# A nanobody against a DUF4258 domain-containing protein

The target, a DUF4258 domain-containing protein: MDRGFRKVRRDLINALQDGNYLHAARGSIEVKNLLATGEVSAGHLIEVIGAYKGQDHSCSAHHSVPGIAVHVLKKAGWYIKFYFIEPDVWFISVHR

The starting nanobody (both chains are numbered sequentially): QVQLVESGGGLVQAGGSLRLSCAASGFTFPINSMAWYRQAPGKEREWVAAIIPENGRTRYADSVKGRFTISRDNAKNTVYLQMNSLKPEDTAVYYCNVFQVITSDDINPYWGQGTQVTVSA

This is the structural model for those sequences.
Amino acid sequence: MDRGFRKVRRDLINALQDGNYLHAARGSIEVKNLLATGEVSAGHLIEVIGAYKGQDHSCSAHHSVPGIAVHVLKKAGWYIKFYFIEPDVWFISVHR
Amino acid sequence: QVQLVESGGGLVQAGGSLRLSCAASGFTFPINSMAWYRQAPGKEREWVAAIIPENGRTRYADSVKGRFTISRDNAKNTVYLQMNSLKPEDTAVYYCNVFQVITSDDINPYWGQGTQVTVSA
Repeated sequence: MDRGFRKVRRDLINALQDGNYLHAARGSIEVKNLLATGEVSAGHLIEVIGAYKGQDHSCSAHHSVPGIAVHVLKKAGWYIKFYFIEPDVWFISVHR
Repeated sequence: QVQLVESGGGLVQAGGSLRLSCAASGFTFPINSMAWYRQAPGKEREWVAAIIPENGRTRYADSVKGRFTISRDNAKNTVYLQMNSLKPEDTAVYYCNVFQVITSDDINPYWGQGTQVTVSA
């Protein structure tokens, strides 16, 4: 884990504000990504994420690329899963 | 088959300039991110700059903003790092890095061999 929660939250919010994010498909499962479908706006997600604390965040190594950390934010029914590949955030999951 | 070939490193006096190149070949899918990292002796590898090939958007580490410029020649599939106003603190092996993201589970990082940059006082 090479980022603390506060940096992760800041980088994620900045990426959402600036449009510096992409979406990674998850094989045979239909995309559970409300940001990608447009059902949730970046602005709405920023508001949701803004209330999160360190206890709402977990981080683990990507199963095939150990140098990439996979982040999960869970609170208030939301599930948000993503990783960083500079200069962007890559969303895997965004759903309730 | 996939190759990243770095060049342009060398010895230069403080205040001088160097231009690094990274030629990418052998890729069967689009490259999603191209970046430069550096590693000084006894230190962890650190990110320096990145470019998105599709749209040319760039980002820089704070320590190099205003001095370094990353750019890409799409026709040559080559990324450059123009390094101006070099300081002894910029001394490091510079690595080209490329990522392809096919799916969330299928991520392909590639690294060059590195090129030495030495900045003398």

All structures and outcomes here are computed predictions, and none has been confirmed by experiment.

## I107M

The binder's I107, in CDR3, rests against target H62, V65, I68 and Y83. Methionine is disfavored by the calculation, and the variant cannot be docked reliably. Its long, flexible side chain may fit this largely hydrophobic patch less well than a compact, branched one.

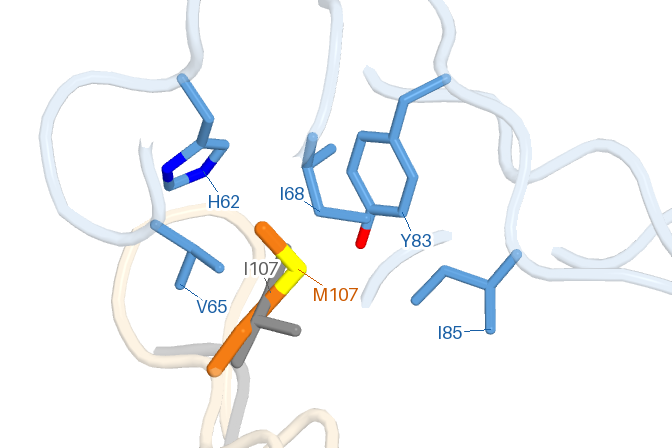
I107M beside target H62, V65, I68 and Y83, with the old side chain gray, the new one orange and target residues blue. Only one of the repeated predictions is pictured each time, with dashes for its possible hydrogen bonds; the discussion ignores those that don't recur across predictions.

## A50D+I52R+R57Q

In the binder's CDR2, A50 touches target P87, I52 touches P87 and D88, and R57 hydrogen-bonds to N20 and forms a salt bridge with D88. The calculation disfavors the combination, leaving its placement uncertain. Crowding a carboxylate against proline or losing the salt bridge could be responsible, but no mutation can be singled out.

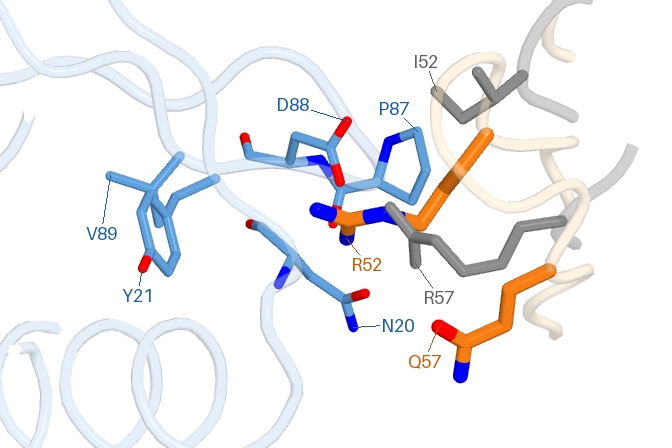
I52R and R57Q overlaid on the earlier pose, near target N20, P87 and D88.

## I107T

Threonine replaces the isoleucine that meets target H62, V65, I68 and Y83. This variant is disfavored too, with no dependable binding mode. Threonine keeps the branching but is smaller and polar, so it probably covers the patch poorly.

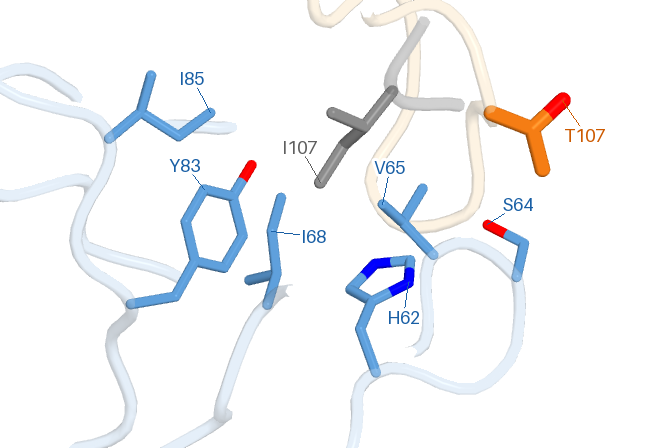
I107T overlaid on the earlier pose, near target H62, V65, I68 and Y83.

## T103W

The binder's T103, in CDR3, only grazes target A24, A25 and Y83. Tryptophan is disfavored, and the modelled complex becomes unreliable. There may be too little room for an indole ring.

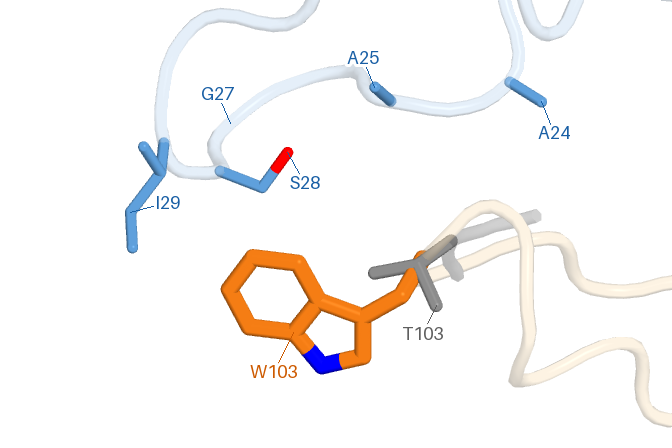
T103W near target A24, A25 and S28.

## T103I

Isoleucine is a more modest replacement for the same threonine beside target A24, A25 and Y83. Again the calculation disfavors the change and finds no convincing placement. Both substitutions add bulk and remove a hydroxyl, so either small size or polarity may matter here.

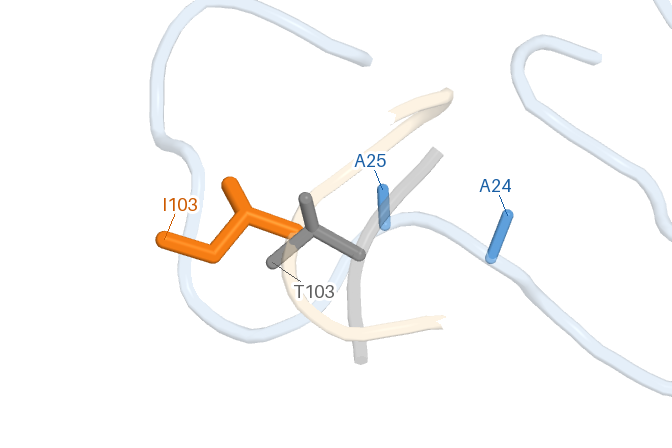
T103I near target A24 and A25.

## R59K+S104A+P109L

The binder's R59, in CDR2, lies against target P87. In CDR3, S104 makes backbone hydrogen bonds with target A25 and H62 and touches I92, while P109 touches V65. Favored by the calculation, this variant becomes the current lead.

K59 keeps P87 and hydrogen-bonds to target N20, A104 retains only the A25 bond, and L109 reaches both V65 and I68. The binder's F99 trades target I68 for Y83 and W90. Better hydrophobic coverage is a plausible explanation, though the mutations' contributions cannot be separated here.

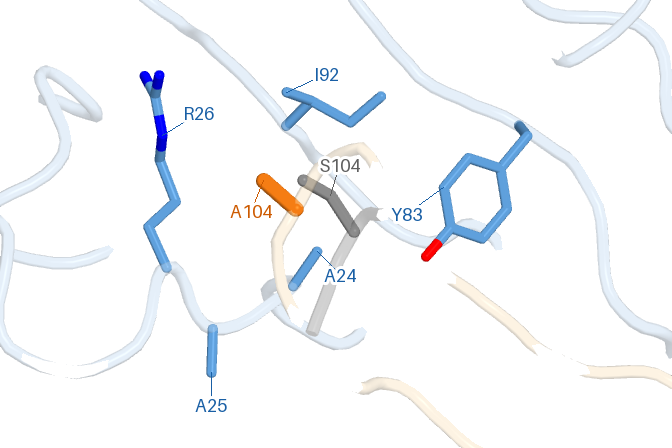
S104A near target A24, A25 and I92.

## R57Y

In the current lead, the binder's R57 only brushes target L22 and D88. The calculation is indifferent to tyrosine, so the lead stays. Y57 makes the same glancing contacts while the pose shifts, bringing binder S33 and I52 onto target W90 and moving binder V101 from W90 to I92. Gains and losses seem to cancel.

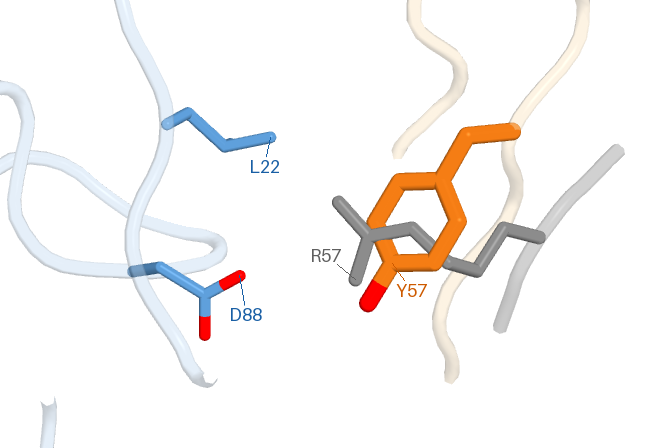
R57Y near target L22 and D88.

## I107L

Here leucine takes the place of binder I107 against target H62, V65, I68 and Y83. The result is essentially unchanged, and isoleucine is retained. L107 keeps those contacts and adds target I85, although binder F99 loses Y83 and W90. Unlike methionine or threonine, a branched hydrocarbon of the same size appears to fit.

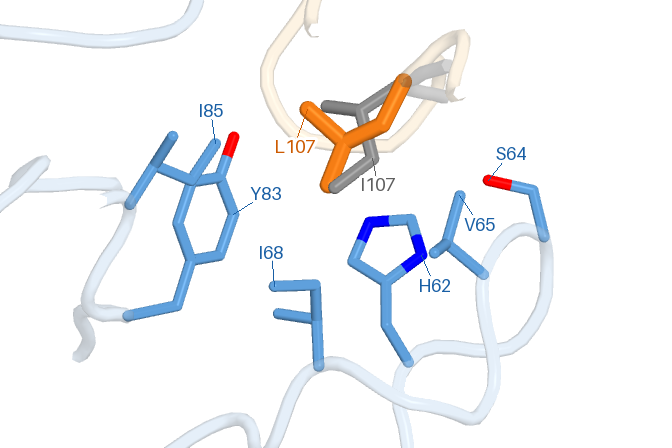
I107L among target H62, V65, I68, Y83 and I85.

## D105P

The binder's D105, in CDR3, has a backbone hydrogen bond with target H63. Proline is neither favored nor disfavored, and is not carried forward. It makes only faint contact with H63, but binder V101 gains a backbone hydrogen bond with target R26, which may compensate.

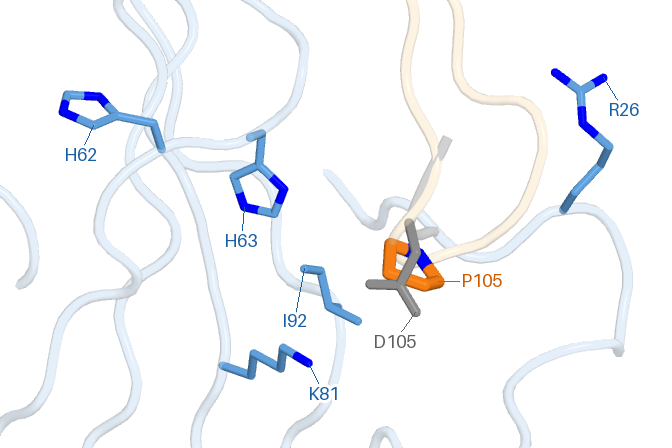
D105P near target R26, H62 and H63.

## K59R

The binder's K59 hydrogen-bonds to target N20 and touches P87, and this mutation restores the original arginine. The calculation favors it, making it the current lead. R59 keeps both contacts and adds a salt bridge to target D88, probably because its broad guanidinium group can serve N20 and D88 together. The earlier gain therefore more likely came from S104A, P109L or both, which remain in place.

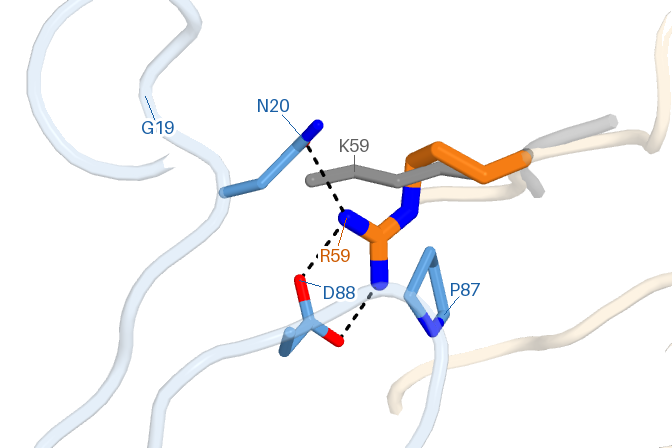
K59R near target N20, P87 and D88.

## E54K

E54, in the binder's CDR2, forms a salt bridge with target R26. Reversing the charge is disfavored by the calculation. K54 finds no lasting partner on the target, suggesting that an acid suits the neighborhood of R26 better than another positive charge.

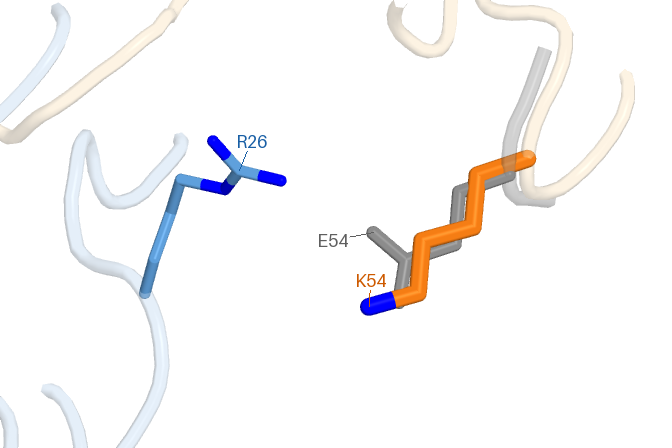
E54K near target R26.

## N55S

The binder's N55, also in CDR2, has no consistent contact with the target. Serine comes out disfavored. It makes no consistent contact either, so the interface offers no explanation.

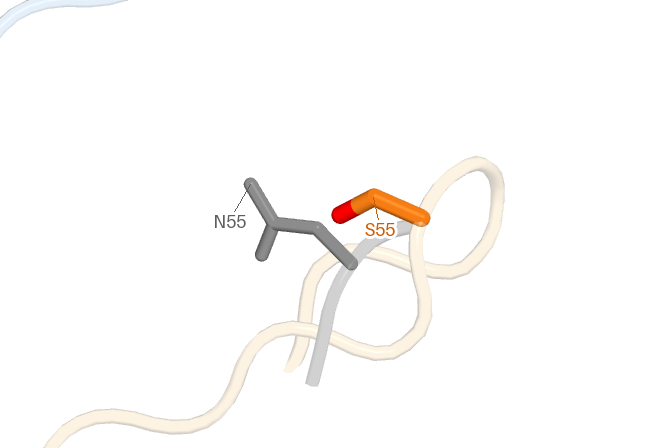
N55S, with no target residue close enough to be drawn.

## I52E

The binder's I52 now leans on target L22. The calculation disfavors glutamate at this position. E52 still touches L22 but brings its negative charge close to target D88, and binder R57 loses its hydrogen bond to target N20. Repulsion between the carboxylates is the likely cost.

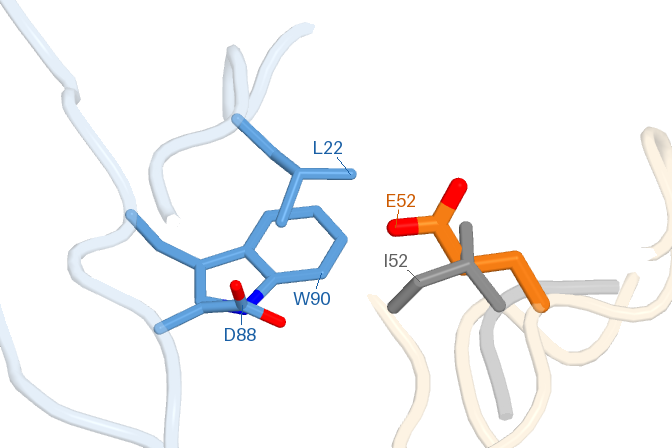
I52E near target L22, D88 and W90.

## N32D

N32, in the binder's CDR1, sits against target W90. Aspartate is strongly favored by the calculation, and this variant becomes the current lead.

D32 preserves the W90 contact and forms a salt bridge with target R26. Nearly identical to asparagine in shape, it probably supplies a complementary charge without disturbing the packing. Elsewhere, binder F99 regains target Y83, and binder D105 exchanges a salt bridge with target K81 for backbone hydrogen bonds with H63 and S64.

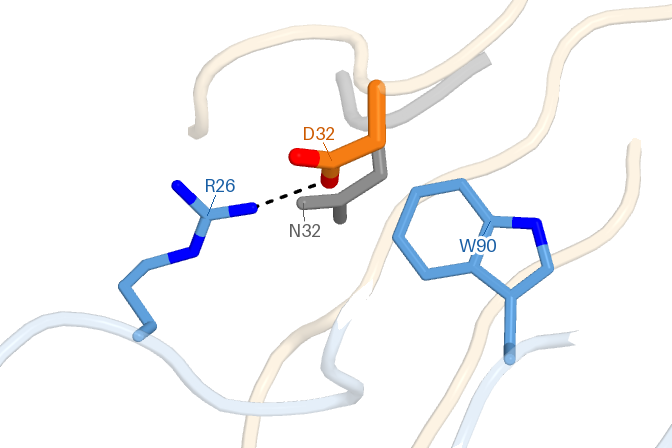
N32D beside target R26 and W90.

## D106N

The binder's D106, in CDR3, hydrogen-bonds to target S64. Asparagine makes no appreciable difference to the calculation and is not kept. N106 only skims target H62 and S64, and binder D105 also loses its bond to S64, so these bonds appear dispensable.

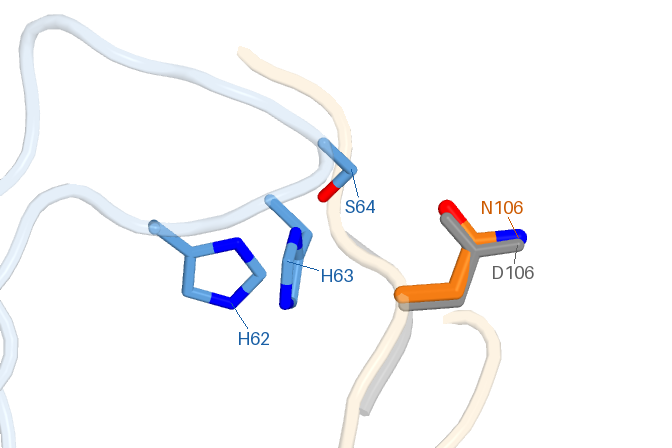
D106N near target H62, H63 and S64.

## P53V+N55I+D106N

The binder's P53 and N55, in CDR2, have no persistent target contacts, while D106 bonds to target S64. Together the mutations are neutral in the calculation, and the current lead stands.

V53 and I55 remain off the interface, and N106 lightly touches target H62, H63 and S64. Binder R57 swaps its bonds to the backbone of target D18 and G19 for a salt bridge with D88, and binder D32 loses target W90. These shifts may roughly balance.

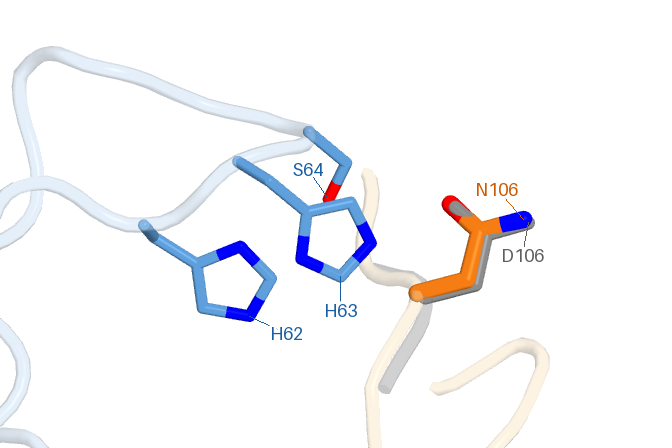
D106N near target H62, H63 and S64 in the combined variant.

## F29W+P30E+I107L

In the binder's CDR1, F29 has no regular target contact and P30 rests against target R26. I107 touches target H62, V65 and Y83, with a backbone hydrogen bond to S64. The calculation strongly disfavors this set.

W29 now lies against R26, while E30 makes only marginal contact with it. L107 keeps isoleucine's contacts and adds target I68, but binder D105 and D106 lose their bonds to S64. Since I107L alone was neutral in an earlier lead, suspicion falls on the CDR1 pair, which may distort the loop presenting D32. Neither was tried separately.

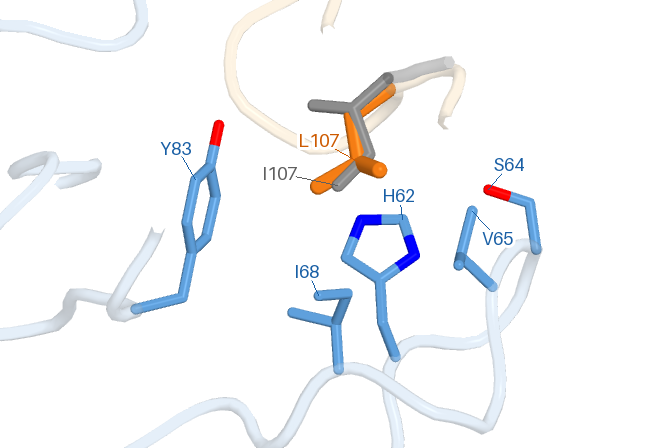
I107L among target H62, S64, V65, I68 and Y83 in the combined variant.

## The final design

The best design carries N32D+S104A+P109L. It is strongly favored over the starting nanobody, and its interface is predicted with confidence.

Its sequence: QVQLVESGGGLVQAGGSLRLSCAASGFTFPIDSMAWYRQAPGKEREWVAAIIPENGRTRYADSVKGRFTISRDNAKNTVYLQMNSLKPEDTAVYYCNVFQVITADDINLYWGQGTQVTVSA

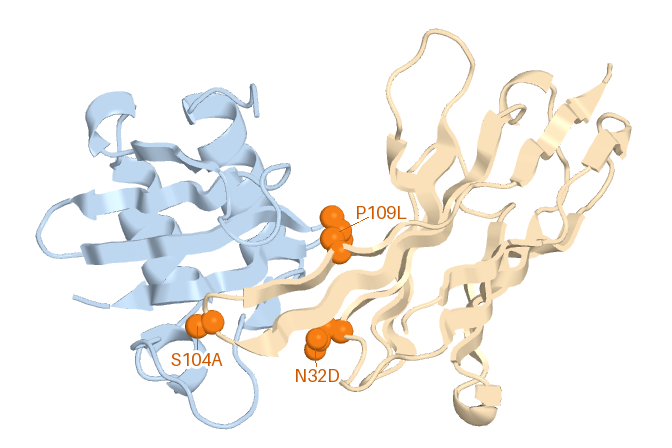
The final complex, with the target pale blue, the binder pale orange and side chains that differ from the start as orange spheres.

## What this target wants from a binder

The predictions favor complementary charges around a hydrophobic center. Target R26 wants acidic partners: aspartate at binder position 32 gives the clearest gain, and glutamate is preferred to lysine at 54. Near target N20, P87 and D88, arginine at binder position 59 is favored over lysine, with nonpolar I52 covering target L22.

In the center, binder F99 meets target Y83, I85 and W90, and binder V101 meets A24 and W90. The patch around target H62, V65, I68 and Y83 suits isoleucine or leucine at binder position 107. Leucine at 109 extends that coverage, though it was only tried alongside alanine at 104. Binder positions 57, 105 and 106 each tolerate the single substitution tried there.

The predictions argue against an acid at binder position 52, methionine or threonine at 107, larger hydrophobic residues at 103, and the unexplained N55S. They also favor leaving F29 and P30 intact, although that evidence comes from a combined variant.